# Mutating a helical minibinder against SufU

A tyrosine, set among leucines and a valine and ringed by acidic side chains, marked the binding site on SufU, a bacterial zinc-dependent sulfurtransferase. A 93-residue minibinder faced this surface with its second and third helices. Every structure and binding effect described here was computed, not measured.

Target sequence: MAQDTSPAFPMDELDELYREVILDHYRNPRNRSPVPHADIASEGQNPFCGDEVAVQIRLEGERIVQVGVQGRGCSISQASASMMGELLKGKTVGEALGLSRRVREMLQGKALSPQELEELGDLEALRGVSKFPVRIKCALLGWMTLEEGIAQWRKGASTRR

Starting binder: MRRRVRKMIDRITRVIEEIIEKVKDDPLLEKFLKQALKLREEFREIIKKFERIVAADGDDEEAQLKELLRAARMLNRHLKRLLADAEAELAAQ

Computed backbone of the complex, before any changes:
Amino acid sequence: MAQDTSPAFPMDELDELYREVILDHYRNPRNRSPVPHADIASEGQNPFCGDEVAVQIRLEGERIVQVGVQGRGCSISQASASMMGELLKGKTVGEALGLSRRVREMLQGKALSPQELEELGDLEALRGVSKFPVRIKCALLGWMTLEEGIAQWRKGASTRR
Amino acid sequence: MRRRVRKMIDRITRVIEEIIEKVKDDPLLEKFLKQALKLREEFREIIKKFERIVAADGDDEEAQLKELLRAARMLNRHLKRLLADAEAELAAQ
């Protein structure tokens, strides 16, 4: 039987820490202030539970220099969006899409390398969500909203060439 | 890797002590004290895991300590935010 390539001690021994980090992001969301003059502005909604997220990004070139994230809904969707806002600062648009793919892979149960987990920061606290398929949609709402915003921004840039 | 985890443990110890010292005698800051004590319990779990990993001295120690260091860094970020919130509340009084 292949074992998980994660550490030898069970990750559930850290469940209380991860729960506290999730609750902190839910109760004290980061980057809540709307971003004026955003280059990317996108809104998303989970049609089954009504969770909502709005994302604004100001760019210098392709580098993210300011992030605004607002949302309502379950603790998982709001914590994930808050964690996303923290992680995106200083990243390029391409790096942000790479992080989005990495988060989706983690939530689908794929084993990530230690370096990949390090790059996700607080989002690693959501790794256990993969056991609850309904919660996966909650955790991805902000990331899907970001991807849609980036896609629209790139479409506008492409038509102006 | 043992040394990097010990250094992070020392940092976390100092941040926890600073939070508790700043808030322990003010009933208006009781929520920060309660949170700090709760996070101290999570910190003690990290210390116990460190000690188990070192005592086992197994072939996968490096990977285990890297994961523990990620958890400790996450705890440290959370504690530093708690400290900043407590300092802001003190300044408002």
């Amino acid at each position: 039987m292949a074992q998980d390539t994660s550490p030898a001690f069970p990750m559930d021994e850290l469940d209380e820490l991860y729960r506290e980090v999730i609750l902190d992001h839910y109760r004290n969301p980061r980057n809540r202030s709307p971003v004026p003059h955003a280059d990317i502005a996108s809104e998303g909604q989970n049609p089954f539970c009504g969770d909502e997220v709005a994302v604004q990004i100001r760019l210098e070139g392709e580098r993210i220099v300011q992030v605004g994230v607002q949302g309502r809904g379950c603790s998982i969707s709001q914590a994930s969006a808050s964690m996303m806002g923290e992680l995106l600062k200083g990243k390029t648009v391409g790096e942000a899409l790479g992080l989005s793919r990495r988060v989706r892979e983690m939530l689908q149960g794929k084993a990530l390398s230690p370096q990949e987990l390090e790059e996700l920061g607080d989002l690693e606290a959501l790794r256990g969500v993969s056991k609850f398929p309904v919660r996966i949609k909650c955790a991805l709402l902000g990331w899907m909203t970001l991807e849609e915003g980036i896609a629209q921004w790139r479409k506008g840039a492409s038509t102006r060439r | 890797m043992r040394r990097r985890v010990r250094k992070m443990i020392d940092r976390i110890t100092r941040v926890i002590e600073e939070i508790i010292e700043k808030v322990k005698d003010d009933p208006l800051l009781e929520k920060f004290l309660k949170q700090a004590l709760k996070l101290r319990e999570e910190f003690r779990e990290i210390i116990k895991k460190f000690e188990r990993i070192v005592a086992a001295d197994g072939d996968d120690e490096e990977a285990q300590l890297k994961e523990l260091l990620r958890a400790a860094r996450m705890l440290n970020r959370h504690l530093k935010r708690l400290l900043a919130d407590a300092e802001a509340e003190l300044a408002a009084q």

Each round mutated the current lead, meaning the best-ranked binder up to that point.

## Round 1: E42→D and R81→A

The pair E42→D and R81→A ranked worse than the starting design. On helix 2, E42 had rested against target E16 and L17; on helix 3, R81 had hydrogen-bonded to the backbone of target N28. The variant had no reliable modelled position, and the two effects could not be separated.

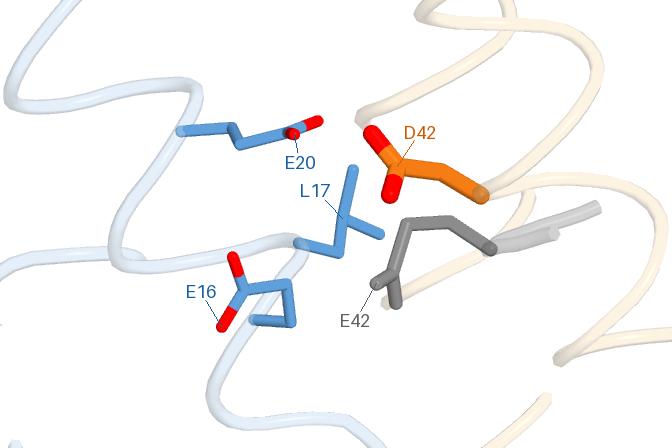
E42→D near target E16, L17 and E20, with the old side chain gray, the new one orange and target residues blue. Here and below, any dashes link polar atoms that lie close in one sampled model; the discussion ignores those that don't recur across predictions.

## Round 2: A63→F and R70→Q

Predicted affinity fell with A63→F and R70→Q, both on helix 3. A63 had made no lasting contact, whereas R70 had lain along target L117 and E118 and formed a salt bridge with E124. Neutral glutamine could not supply that charge pairing, a possible cost, though the new geometry was uncertain.

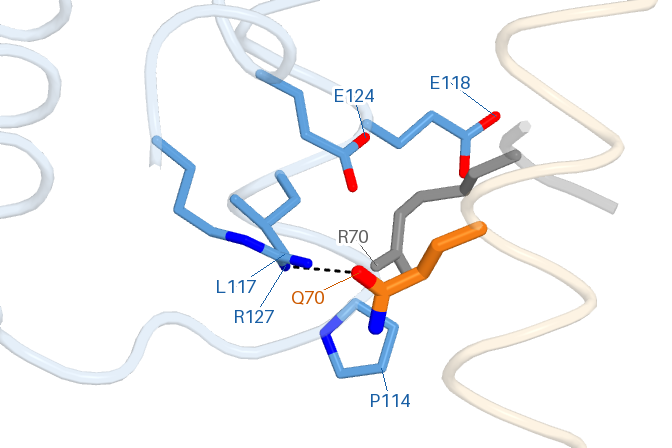
R70→Q beside target P114, L117, E118, E124 and R127.

## Round 3: K49→E and E51→K

The calculation disfavored the helix 2 charge reversals K49→E and E51→K. K49 had touched target L14 and hydrogen-bonded to the backbone of E13, while binder E51 had no steady partner. No dependable structure emerged, but a glutamate at 49 may have repelled target E13.

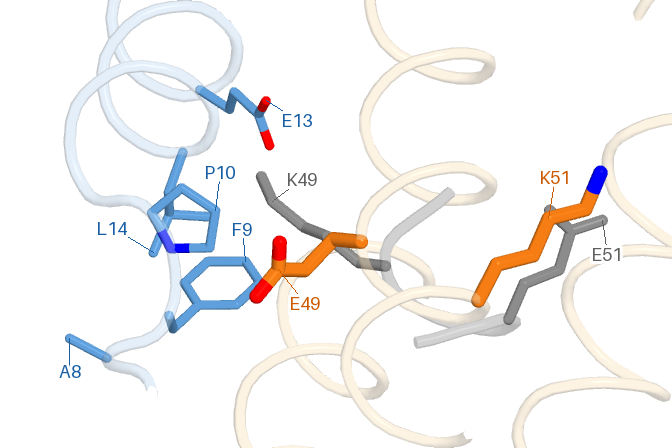
K49→E and E51→K with target A8, F9, P10, E13 and L14.

## Round 4: A63→E and M74→K

Together, A63→E and M74→K were predicted to destabilize the complex. On helix 3, M74 had nestled against the target's tyrosine, Y18, along with V21, D122 and A125. Burying a charge strips away its water, so lysine plausibly suited this partly nonpolar patch poorly, although the variant could not be placed with confidence.

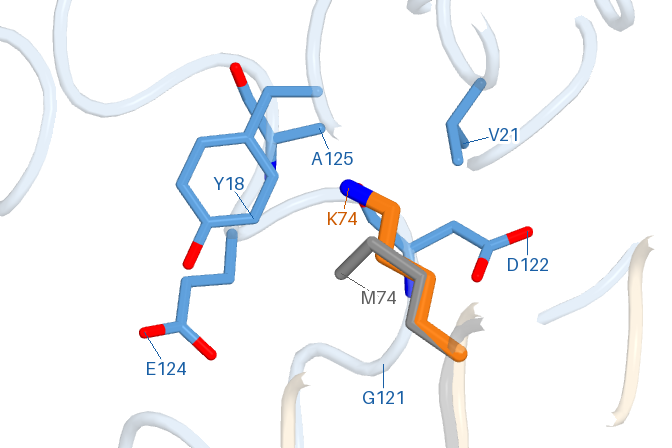
M74→K overlaid on the earlier pose, near target Y18, V21, D122 and A125.

## Round 5: K49→E and R70→Y

Combining K49→E with R70→Y lowered predicted affinity. The mutations removed positive charges beside target E13 and E124, respectively. A poorer match to the acidic surface was a reasonable inference, but the new contacts remained unresolved.

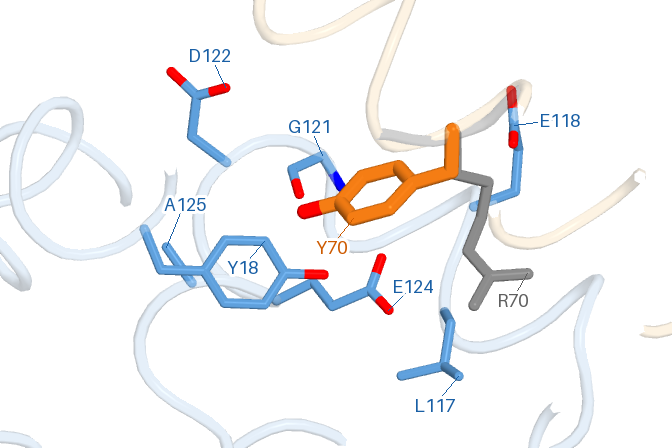
R70→Y overlaid on the earlier pose, near target Y18, L117, E118 and E124.

## Round 6: H78→K and R81→Y

The variant carrying H78→K and R81→Y ranked below the current lead. Both helix 3 residues had made hydrogen bonds, H78 to target D24 and R81 to the backbone of target N28. Without a trustworthy arrangement for the variant, neither replacement could be singled out.

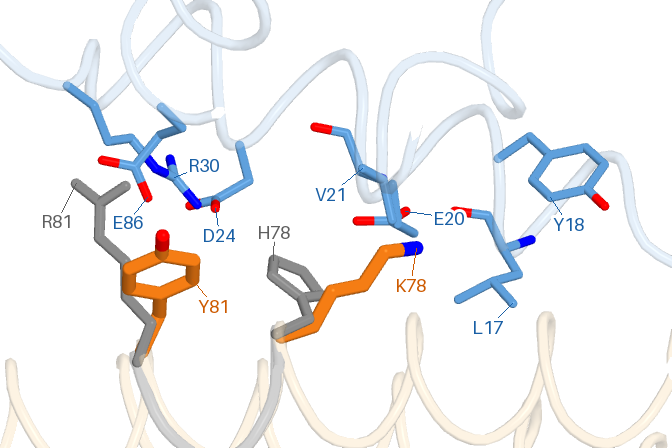
R81→Y and H78→K overlaid on the earlier pose, near target V21, D24 and R30.

## Round 7: R81→G

On its own, R81→G was disfavored. Glycine left no side chain to reach target N28 or R30, and it tends to loosen helices. Either effect could have contributed; the model was too uncertain to distinguish them.

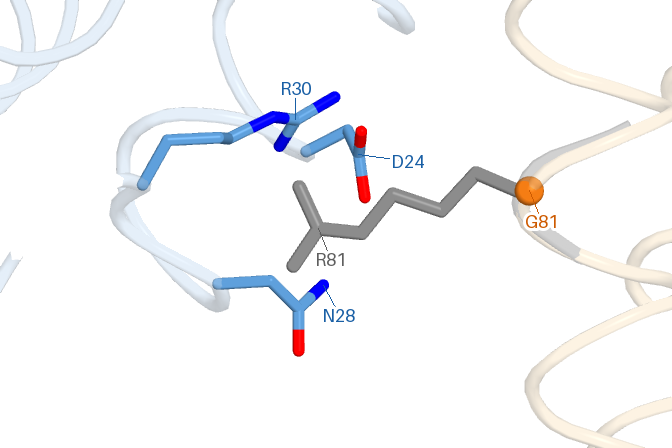
R81→G overlaid on the earlier pose, with target D24, N28 and R30.

## Round 8: R70→N

Predicted affinity dropped with R70→N alone. Short, neutral asparagine probably gave up arginine's reach across target L117, E118 and E124 with nothing to compensate in this design, though no clear binding geometry was obtained.

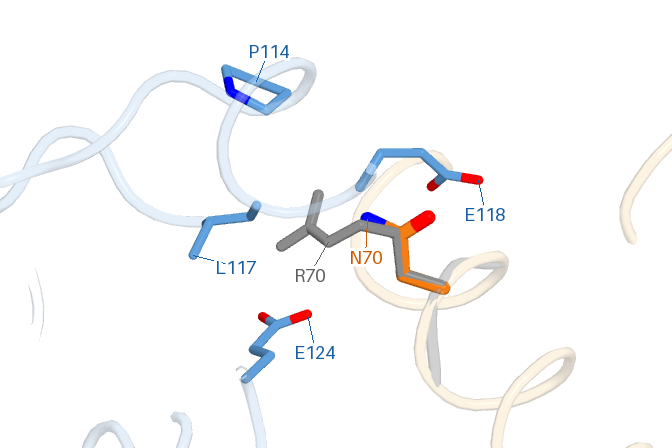
R70→N overlaid on the earlier pose, with target P114, L117, E118 and E124.

## Round 9: M74→K and H78→R

M74→K with H78→R was predicted to destabilize the complex. Arginine might have paired with target D24, as histidine had, but lysine again replaced the methionine beside target Y18 and V21. The variant's placement was doubtful, yet the result suggested that positive charge was not welcome everywhere on this acidic site.

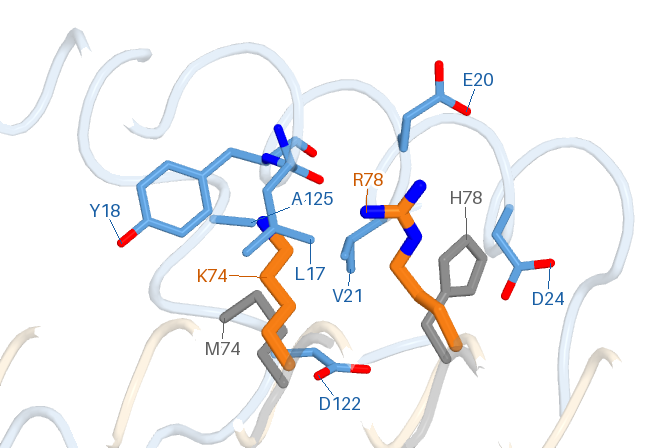
M74→K and H78→R overlaid on the earlier pose, near target Y18, V21 and D24.

## Round 10: M74→V and R77→K

M74→V and R77→K ranked worse, leaving the starting design as the current lead. Valine may have been too short to reach target Y18 and V21, or lysine may have failed to reproduce R77's salt bridge to target D122. No reliable structure was available to check either idea.

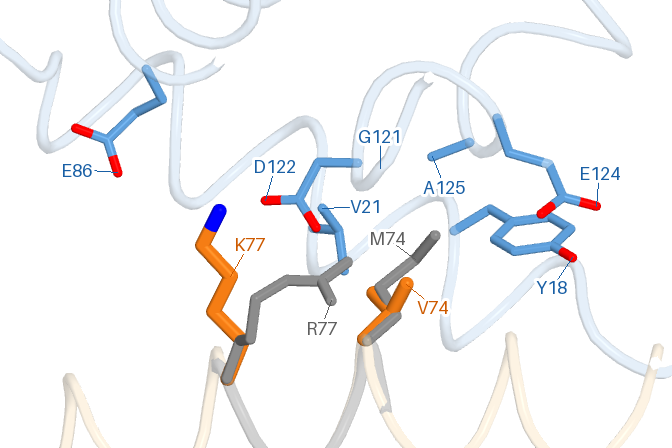
M74→V and R77→K overlaid on the earlier pose, near target Y18, V21 and D122.

## Round 11: E45→K and R73→K

Predicted affinity rose sharply with E45→K and R73→K, and both entered the current lead. On helix 2, E45 had lacked a steady contact, while K45 just grazed target E13 and E16. On helix 3, K73 kept arginine's salt bridge to target E118. Elsewhere, binder K49 lost contact with target L14, and binder Q64 with target A8.

These contacts did not explain so large a gain. Replacing a negative charge with a positive one near the target's glutamates may have helped at a distance, but neither mutation was tested alone.

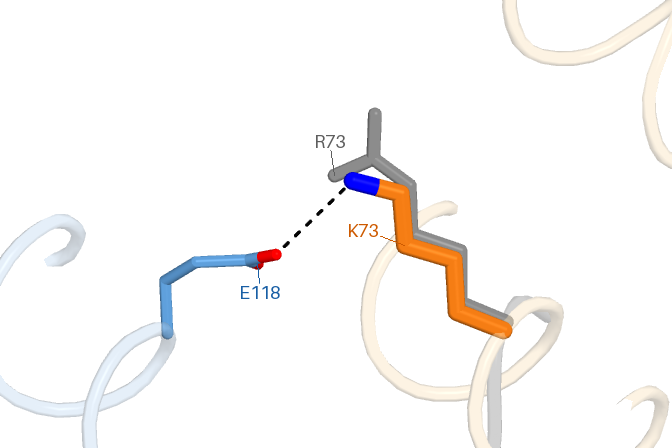
R73→K beside target E118.

## Round 12: L39→H and L75→Y

The calculation disfavored L39→H and L75→Y relative to the new lead. Unlike L39, H39 on helix 2 leaned on target E20. Y75 on helix 3 kept leucine's contact with target L17 and also reached E20. Binder I46 and K49 gained contacts, but K38, A71 and M74 lost their packing against target E20, L14 and A125, respectively. The new rings may have shifted the fit at their neighbors' expense.

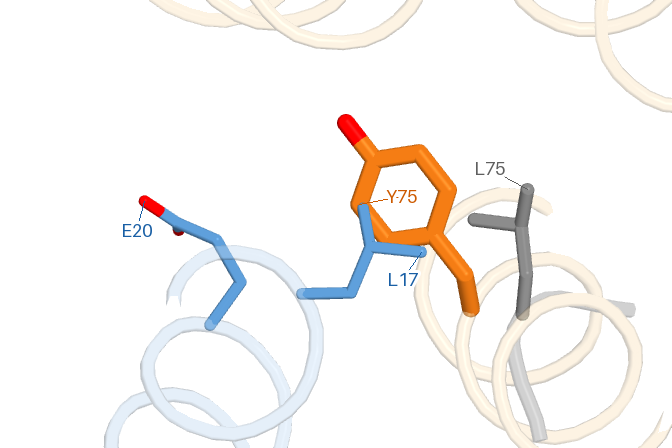
L75→Y with target L17 and E20.

## Round 13: R52→N and A71→W

R52→N and A71→W ranked far worse. Asparagine on helix 2 lost R52's salt bridge to target E13. Tryptophan on helix 3 kept alanine's contact with target L14 and added F9, while binder M74 picked up target L17. The lost charge pair, crowding by the large ring, or both may have outweighed the added packing.

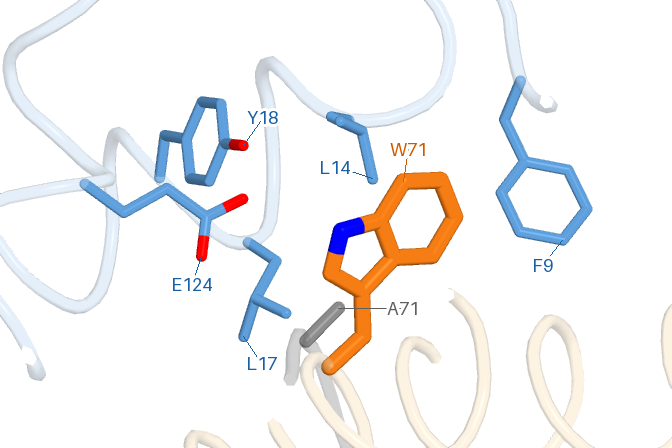
A71→W among target F9, L14, L17, Y18 and E124.

## Round 14: E42→N and R70→P

Predicted affinity was essentially unchanged by E42→N and R70→P, and neither was kept. N42 still lay against target E16 and L17 and added a hydrogen bond to the L17 backbone. P70 lost the salt bridge to target E124 but touched P114, L117 and E118, and no longer held a positive charge near target R127. Proline usually strains a helix, so gains and losses may have cancelled. In this combination, arginine at 70 appeared dispensable.

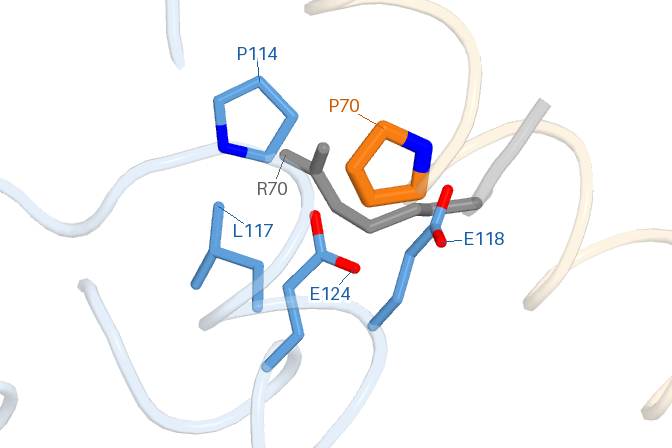
R70→P beside target P114, L117, E118 and E124.

## Round 15: E42→I and I46→M

E42→I and I46→M, both on helix 2, were predicted to stabilize the complex greatly and were carried forward. I42 retained the contacts with target E16 and L17 and extended to E20. I46 had skimmed target L14 and L17; M46 skimmed only L14. Binder K49 also settled against target E13, and binder M74 against target L17.

Isoleucine plausibly suited the leucine and the glutamates' carbon stems better than another acid had, although the credit belonged to the pair.

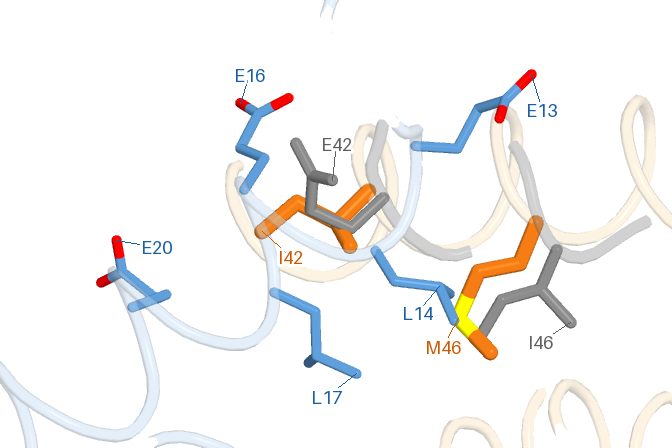
E42→I and I46→M with target E13, L14, E16, L17 and E20.

## Round 16: M46→R

Predicted affinity fell steeply with M46→R. Where methionine had brushed target L14, arginine pressed against L17. Binder Q35 lost its hydrogen bond to target E20, and target E13 lost both its packing with binder K49 and its salt bridge with binder R52. A bulky charge beside the leucines probably disturbed the seating of helix 2, showing how a lightly contacting position could still matter.

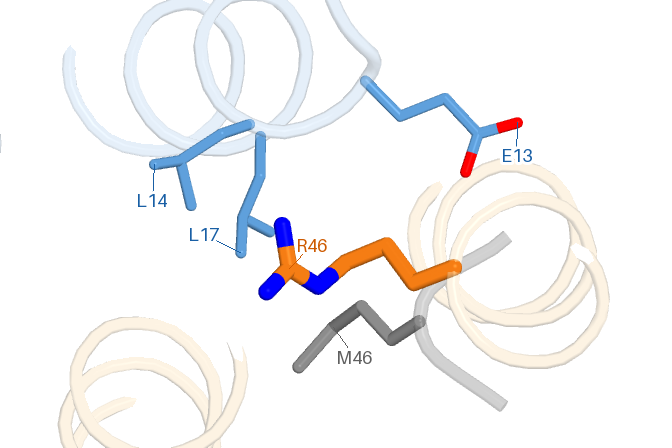
M46→R near target E13, L14 and L17.

## Round 17: H78→I

The calculation favored H78→I, which joined the current lead. Isoleucine gave up histidine's hydrogen bond to target D24 but stayed against that residue and reached V21. Binder M74 lost its packing with target L17, and binder R81 with target R30. Covering the nonpolar valine apparently outweighed these losses.

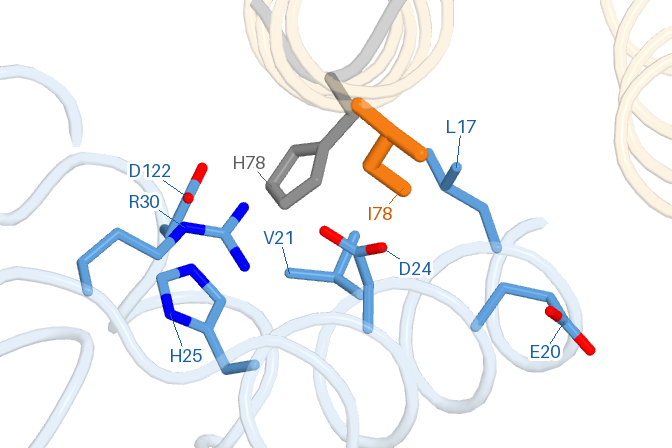
H78→I near target L17, E20, V21 and D24.

## The final design

The best design came from round 17 and ranked far better than the start. It carried E42→I, E45→K, I46→M, R73→K and H78→I, and its interface was predicted with confidence.

Final binder: MRRRVRKMIDRITRVIEEIIEKVKDDPLLEKFLKQALKLREIFRKMIKKFERIVAADGDDEEAQLKELLRAAKMLNRILKRLLADAEAELAAQ

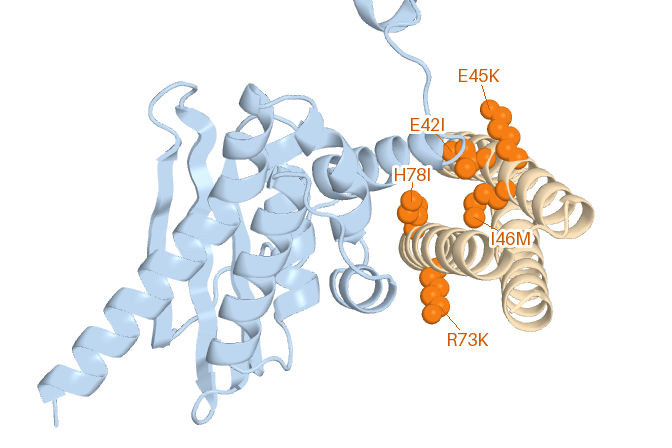
The final complex, with the target pale blue, the binder pale orange and side chains that differ from the start as orange spheres.

## What SufU wanted from a binder

The predictions favored a nonpolar center: binder I42 and L75 against target L17, A71 against target L14, M74 against target Y18 and V21, and I78 against target V21. At binder position 46, methionine was strongly preferred to arginine.

Around that center, they favored positive side chains facing the target's acids. In the final model, binder K38 paired with target E20, K45 with E16, K49 and R52 with E13, R70 with E124, K73 with E118, R77 with D122, and R81 with D24.

The clearest things to avoid, each disfavored alone, were arginine at binder position 46, asparagine at 70 and glycine at 81. Paired mutations argued more tentatively against lysine or valine at 74, an acid at 49, loss of the charge at 52, and large rings at 71 or 75.